# Reshaping a minibinder for the molybdopterin synthase sulfur carrier subunit

The starting design was a 63-residue helical minibinder, modelled against the molybdopterin synthase sulfur carrier subunit from Bryopsida. All structures and binding effects described here were computed, and none were measured.

Target sequence: MEGSQQEYVGSGKEKVGEVQALLFAKAQELAGVSQITLEIQKGWTTANCFEAVMTKYPALKAIRSCMMVALNHDYVTEPVAVKDGDELALIPPISGG

Starting binder: PNPGDSPEDVRIAMGAIRFFNENPEVPAAEIMAKLTPAQQKIFVREYMKLAEEHDRKYLGRPQ

This is the structural model for those sequences.
Amino acid sequence: MEGSQQEYVGSGKEKVGEVQALLFAKAQELAGVSQITLEIQKGWTTANCFEAVMTKYPALKAIRSCMMVALNHDYVTEPVAVKDGDELALIPPISGG
Amino acid sequence: PNPGDSPEDVRIAMGAIRFFNENPEVPAAEIMAKLTPAQQKIFVREYMKLAEEHDRKYLGRPQ
Repeated sequence: MEGSQQEYVGSGKEKVGEVQALLFAKAQELAGVSQITLEIQKGWTTANCFEAVMTKYPALKAIRSCMMVALNHDYVTEPVAVKDGDELALIPPISGG
Repeated sequence: PNPGDSPEDVRIAMGAIRFFNENPEVPAAEIMAKLTPAQQKIFVREYMKLAEEHDRKYLGRPQ
């Protein structure tokens, strides 16, 4: 028996890494956490990560359109492929809390 | 700002940061679309510093 864990069954379609989603300011307040570990699959982009965060923390949908999204400290305007160890920052306007 | 940044790019990026904070209803994408890639890099770098400082002072986030 090869060990019946998801990792083996995940050959190619399961977890291929983790991305840290960092939540700042109002996003941190609405979600109640400052960071989220996202398990990513092959072919995932920043858009997949963003939607995963919105699904886990629906309260964030109220500010989704005003947040700056950066991957590894670079602003992303289009979906960009993500890899293990990447950092996705979600930063809404700071003033007004 | 970092050594090697254009002073004009810094000024434009910092102005965009101010606008972003003063106009929370405006999507970040609309603001960033008006910046060059160099200005966007400055914006993100400086804004993350501000956000980290804000959270440390007001939300208890460790840095």

The binder's third helix made most of the contacts. Its K41 formed a salt bridge with target D74, while V44, Y47 and M48 covered a surface that included target M68, H73, Y75 and I91. Further along, binder A51, E52 and D55 gathered around target F24, and L59 and R61 extended the interface toward the binder's tail. From the first two helices and the loop between them, F20, N21 and P24 met the target's P92 to S95 stretch, A28 touched target M68, and M32 touched target Y75.

Each mutant carried one swap in the binder and was compared with the running best.

## 1. M48R

M48R ranked better than the starting design and became the running best. The methionine, on the third helix, had rested against target H73, A89 and I91. Arginine kept the I91 contact and added a salt bridge to target E87, while binder V44 picked up target M68. A long carbon chain ending in a positive charge seems well suited to a hydrophobic patch with an acid at its edge.

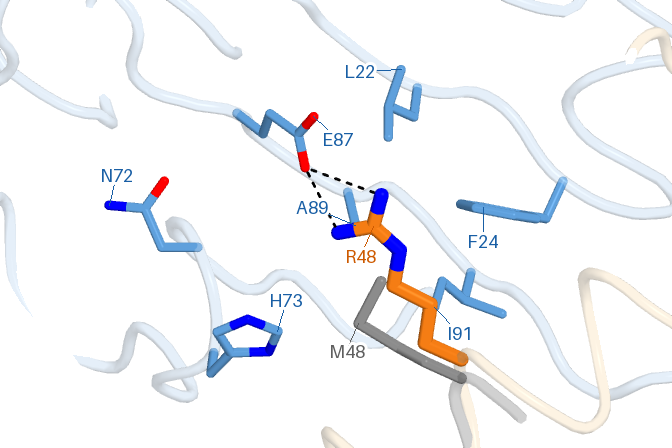
M48R near target H73, E87 and I91, with the old side chain in gray, the new one in orange and target residues in blue. These views use one predicted model apiece and draw its polar contacts as dashes; a bond that most other predictions lack is treated as absent in the text.

## 2. D55T

The predicted effect of D55T was strongly negative. Late in the third helix, the aspartate had lain against target F24 and hydrogen-bonded to the backbone of target A25. The threonine mutant could not be placed reliably. Its branched, neutral side chain may be a poor substitute for a carboxylate reaching toward the backbone.

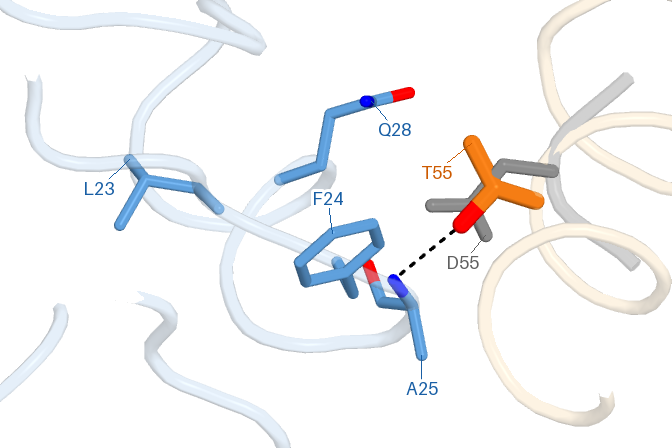
D55T beside target F24, A25 and Q28.

## 3. M32R

M32R, on the second helix, was expected to hurt. Arginine kept methionine's contact with target Y75 and also reached target T77. Elsewhere, binder N21 and Q40 gained contacts, but N21 slipped off target I94 and binder A29 lost a backbone hydrogen bond to Y75. This mixed exchange offered no clear explanation.

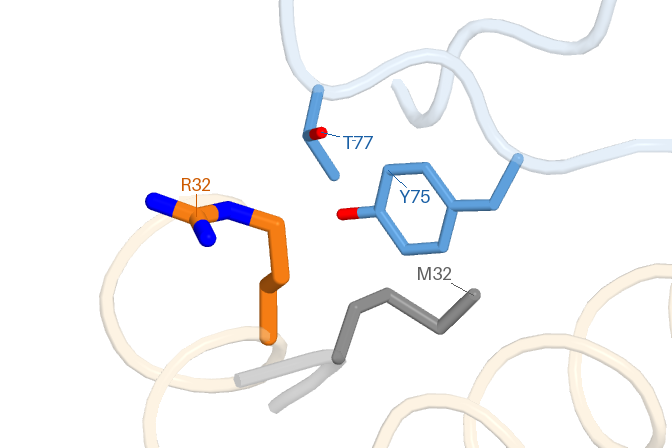
M32R with target Y75 and T77.

## 4. A51G

A51G ranked far worse. The alanine's methyl group had sat against target F24, and without it the model found no dependable binding arrangement. Glycine both removes that nonpolar contact and tends to loosen a helix, so either effect could have contributed.

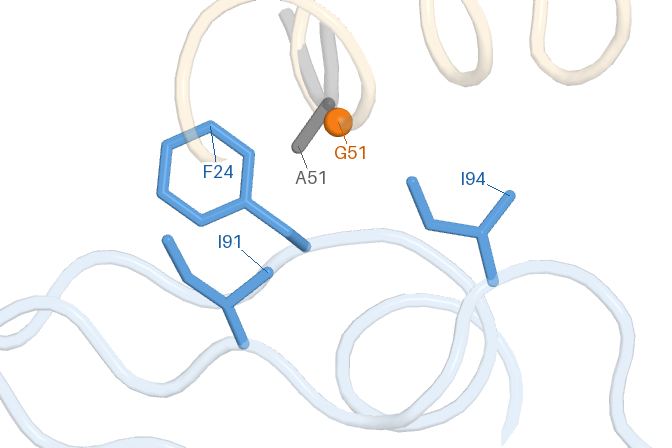
A51G near target F24, I91 and I94.

## 5. F20L

Swapping F20 for leucine was expected to reduce affinity. In the running best, this first-helix ring spanned target M68, P92 and P93, whereas leucine only grazed P93. Aromatic faces stack well against proline, and the smaller side chain probably could not cover the same ground.

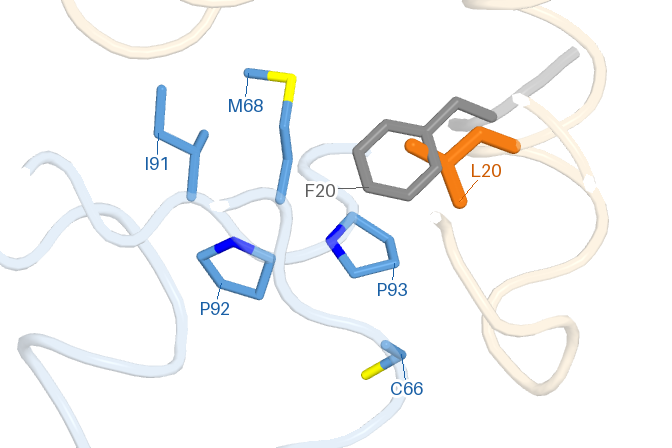
F20L facing target M68, P92 and P93.

## 6. A51F

For A51F, the predicted effect was strongly negative. The alanine's contact with target F24 gave way to a complex too uncertain to interpret. Together with the glycine result, this suggested a snug space where a methyl group fits and a phenyl ring would crowd the surfaces apart.

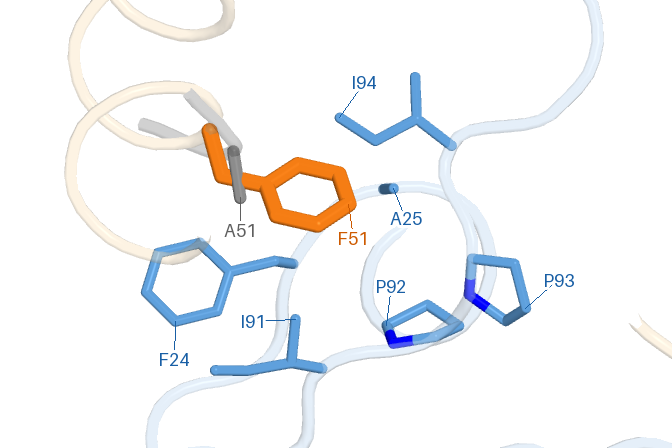
A51F among target F24, I91 and I94.

## 7. R61T

R61T was expected to help, and it joined M48R in the running best. In the starting model, this tail arginine had reached target L23, F24 and S34, but after M48R it held no consistent contact. Threonine made a hydrogen bond to target Q28, although binder A29 lost its backbone bond to target Y75. A short polar group may settle here more easily than a long, mobile one.

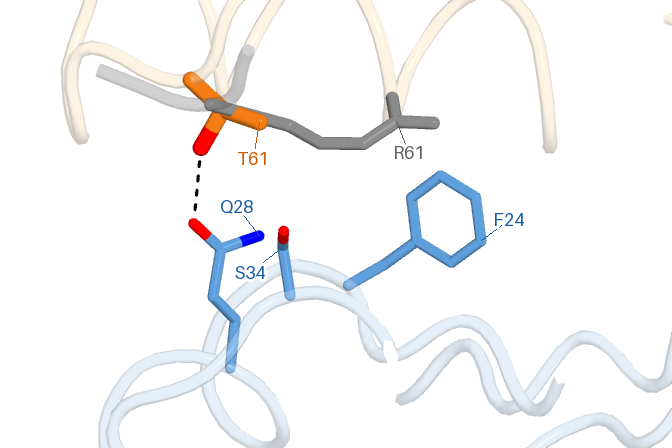
R61T with target F24, Q28 and S34.

## 8. M32L

The M32L mutant ranked worse. Leucine touched target M68 as well as methionine's partner, target Y75, but binder F20 lost a contact with target C66. As with arginine, reaching an extra residue brought no benefit. Methionine's flexible, uncharged chain may simply fit best of those tried.

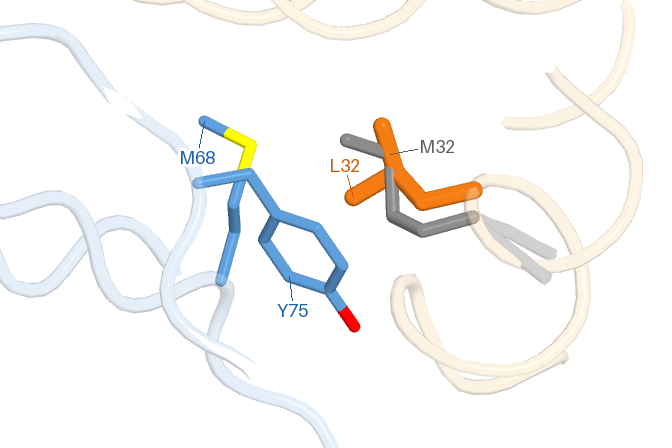
M32L next to target M68 and Y75.

## 9. E52D

Shortening E52 to aspartate was expected to hurt. The third-helix glutamate had leaned on target F24, which aspartate hardly reached. Binder P24 gained target G97 and binder A29 regained its bond to target Y75, while N21 lost contact with target I94. Since the charge was unchanged, the missing length or aspartate's weaker taste for helices may have been responsible.

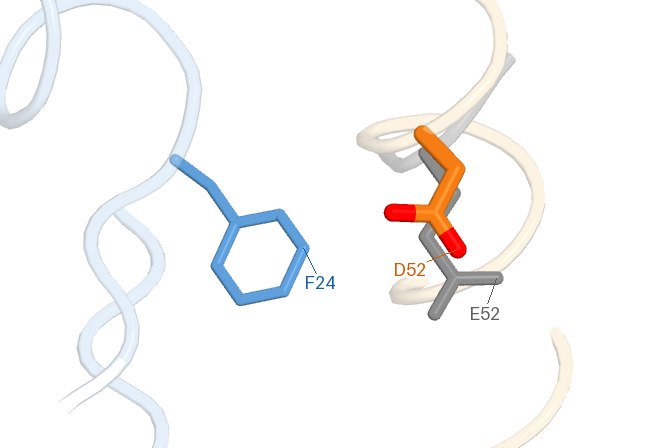
E52D alongside target F24.

## 10. L59R

L59R was expected to reduce affinity sharply. At the end of the third helix, leucine had nestled against target A25, Q28 and E29. Arginine merely brushed Q28 and formed no salt bridge with E29, and binder T61 lost its hydrogen bond to Q28. Compact hydrophobic coverage appeared to matter more here than a complementary charge.

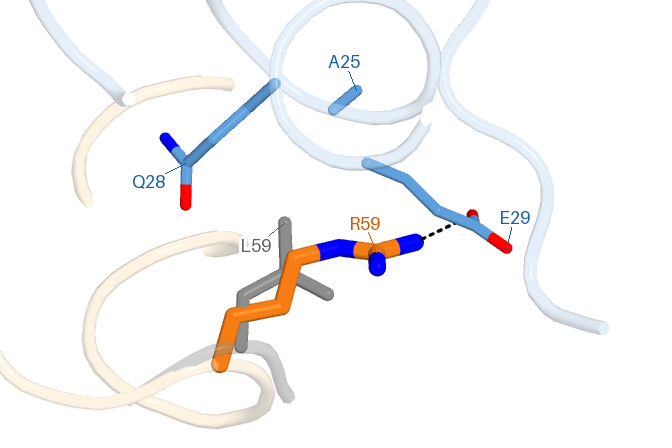
L59R near target A25, Q28 and E29.

## 11. Q40F

Q40F ranked far worse. The glutamine, early in the third helix, had made only glancing contact with target Y75, and the mutant yielded no trustworthy complex. That light contact says little about the cause, though there may have been no room for a rigid ring.

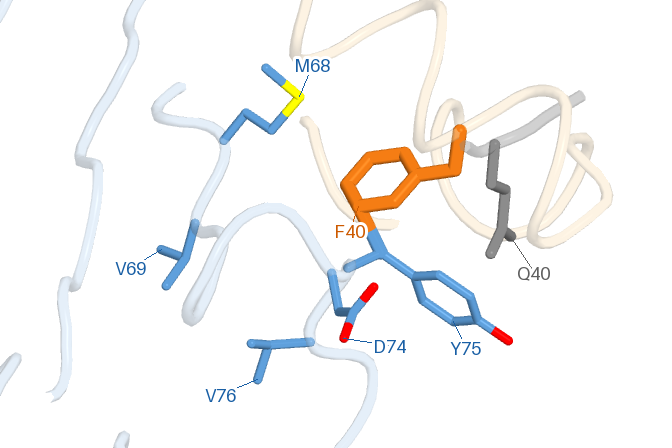
Q40F near target M68, D74 and Y75.

## 12. R48E

The predicted effect of R48E was negative. Arginine by now lay along target F24, H73 and I91 while pairing with target E87. Glutamate kept I91 and hydrogen-bonded to H73, but gave up F24 and the salt bridge. Binder A29 regained its bond to target Y75, and F20 lost target C66. Placing one acid near another was probably unfavorable.

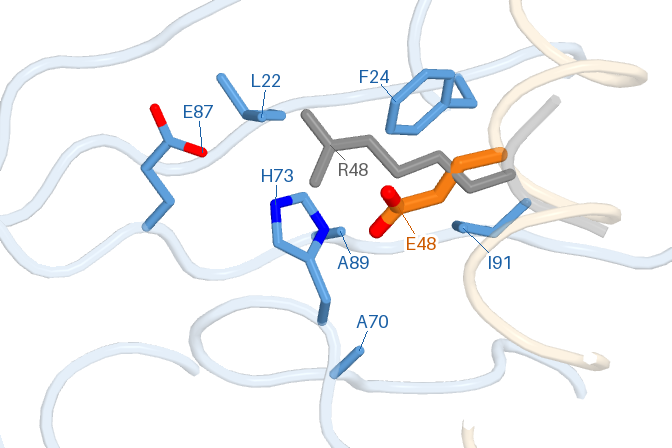
R48E with target H73, E87 and I91.

## 13. R48Y

R48Y was expected to hurt. Tyrosine preserved arginine's contacts with target F24, H73 and I91, added target A89, and replaced the salt bridge to target E87 with a hydrogen bond. Arginine had now outranked methionine, glutamate and tyrosine, pointing to its positive charge as the likely advantage.

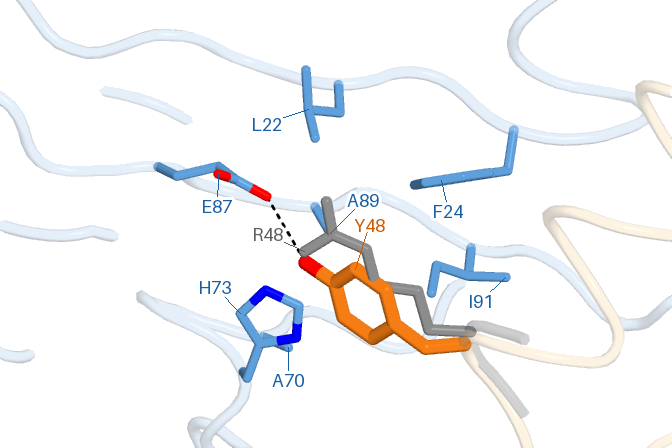
R48Y among target F24, H73, E87, A89 and I91.

## 14. D55Y

D55Y ranked far below the running best. Besides touching target F24 and bonding to the A25 backbone, the aspartate now hydrogen-bonded to target Q28. With tyrosine, the binder's placement became uncertain. A bulky ring is unlikely to reproduce such short-range polar geometry.

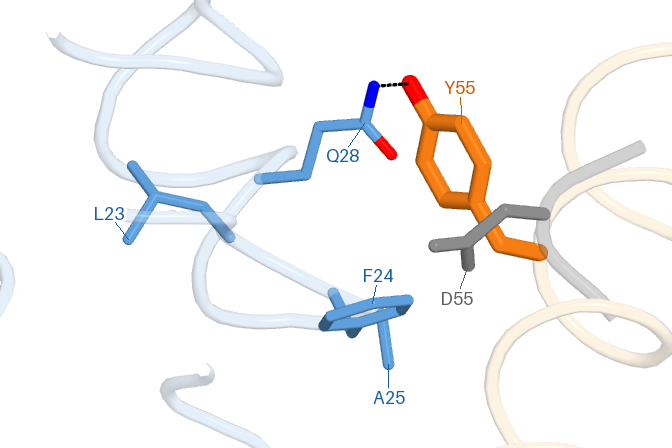
D55Y beside target F24, A25 and Q28.

## 15. L59P

A proline in place of L59 was expected to hurt badly. Leucine's contacts with target A25, Q28 and E29 vanished, and proline found no lasting partner. Binder A29 and Y47 gained contacts with target Y75 and P92, respectively, but these did not compensate. Like arginine, proline failed to cover the patch, and it may also have distorted the helix end.

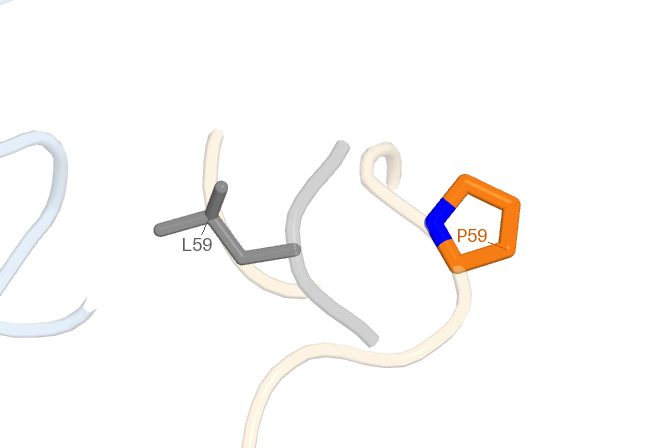
L59P, with the old binder laid onto the new pose and no target residue close enough to be drawn.

## 16. P24I

P24I had a negative predicted effect. Both side chains touched target P93 from the loop after the binder's first helix, but in the mutant, binder F20 lost target M68. Proline's rigidity may help hold the neighboring ring in position.

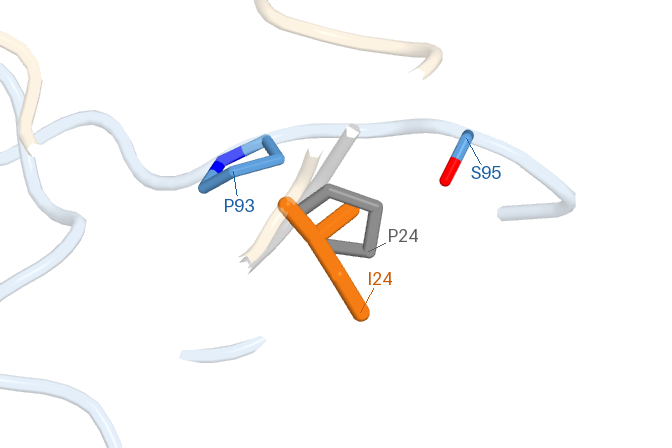
P24I near target P93 and S95.

## 17. Y47D

Y47D was expected to enhance affinity greatly, and it was carried into the running best. The third-helix tyrosine had pressed against target M68, I91 and I94 and hydrogen-bonded to the backbone of target P92 and I94. Aspartate only skimmed M68, I91 and I94. Binder A28 gained a backbone-to-backbone hydrogen bond with target S65, while F20 lost target C66.

The local contacts did not explain the gain. Possibly, removing the large ring let the binder seat itself differently.

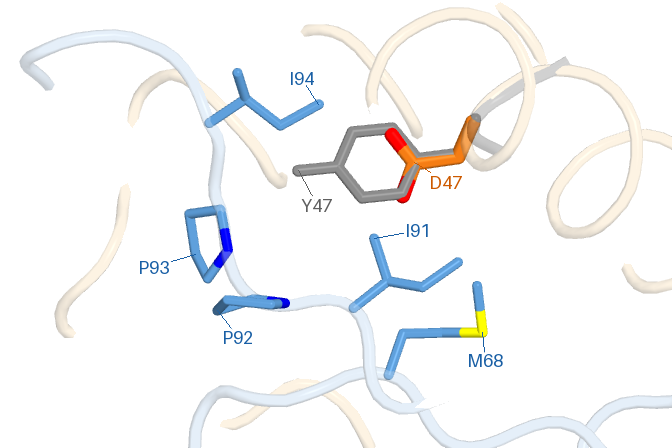
Y47D near target M68, I91, P92 and I94.

## 18. R48E

Tried on the design carrying Y47D, R48E ranked far worse. Arginine had still been touching target F24, H73 and I91 and pairing with target E87, and the glutamate mutant had no reliable pose. The penalty exceeded the earlier one, perhaps because adjacent acids at binder positions 47 and 48 now sat near a negatively charged target residue.

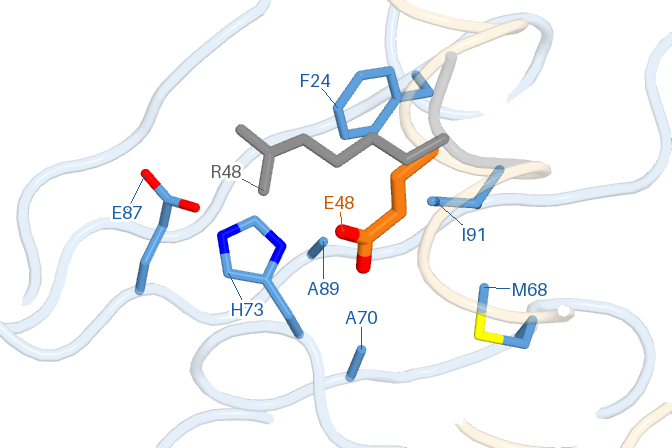
R48E near target F24, H73, E87 and I91, with the mutant laid onto the earlier design's pose.

## 19. D55G

The predicted effect of D55G was strongly negative. Glycine retained none of aspartate's contacts with target F24, A25 and Q28. The losses spread: binder H54 and L59 left target A25, and T61 lost its hydrogen bond to target Q28. With threonine and tyrosine also faring poorly, aspartate looked like an anchor for this whole end of the interface.

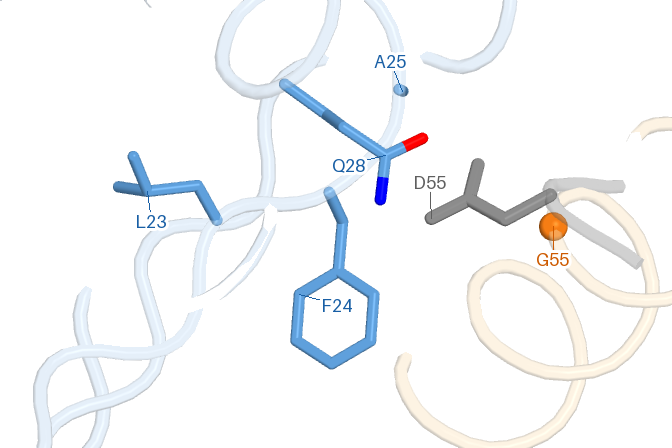
D55G with target F24, A25 and Q28.

## What this target wants from a binder

The overall best design combined M48R, R61T and Y47D. It ranked far better than the start, and its interface was predicted with confidence.

Final binder: PNPGDSPEDVRIAMGAIRFFNENPEVPAAEIMAKLTPAQQKIFVREDRKLAEEHDRKYLGTPQ

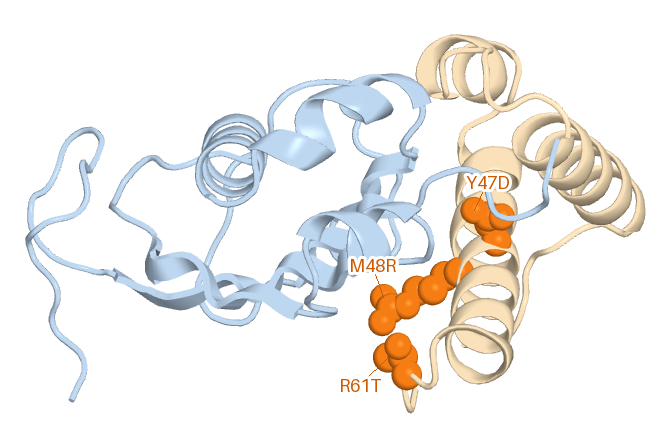
The final complex, with the target in pale blue, the binder in pale orange and the side chains that differ from the start as orange spheres.

The predictions favored a close fit around target F24, A25 and Q28. On the binder, that meant a small alanine at 51, glutamate's reach at 52, a hydrogen-bonding aspartate at 55, a hydrophobic leucine at 59 and a short, polar threonine at 61. At binder position 48, they favored arginine, which can lie across target I91 and pair with target E87. At 47, aspartate was much preferred to tyrosine, despite touching less of the target.

On the other side of the interface, the models favored the binder's aromatic F20 and rigid P24 against the target's P92 and P93 region, and M32 against target Y75. Binder N21, A28, K41, F43, V44 and H54 also made contacts, including K41's salt bridge to target D74, but they were never swapped.

The changes to avoid, by these predictions, were an acid at binder position 48, large rings at 40, 51 or 55, glycine at 51 or 55, threonine at 55, and arginine or proline at 59. Throughout, a side chain's size and charge appeared to count for more than how many target residues it touched.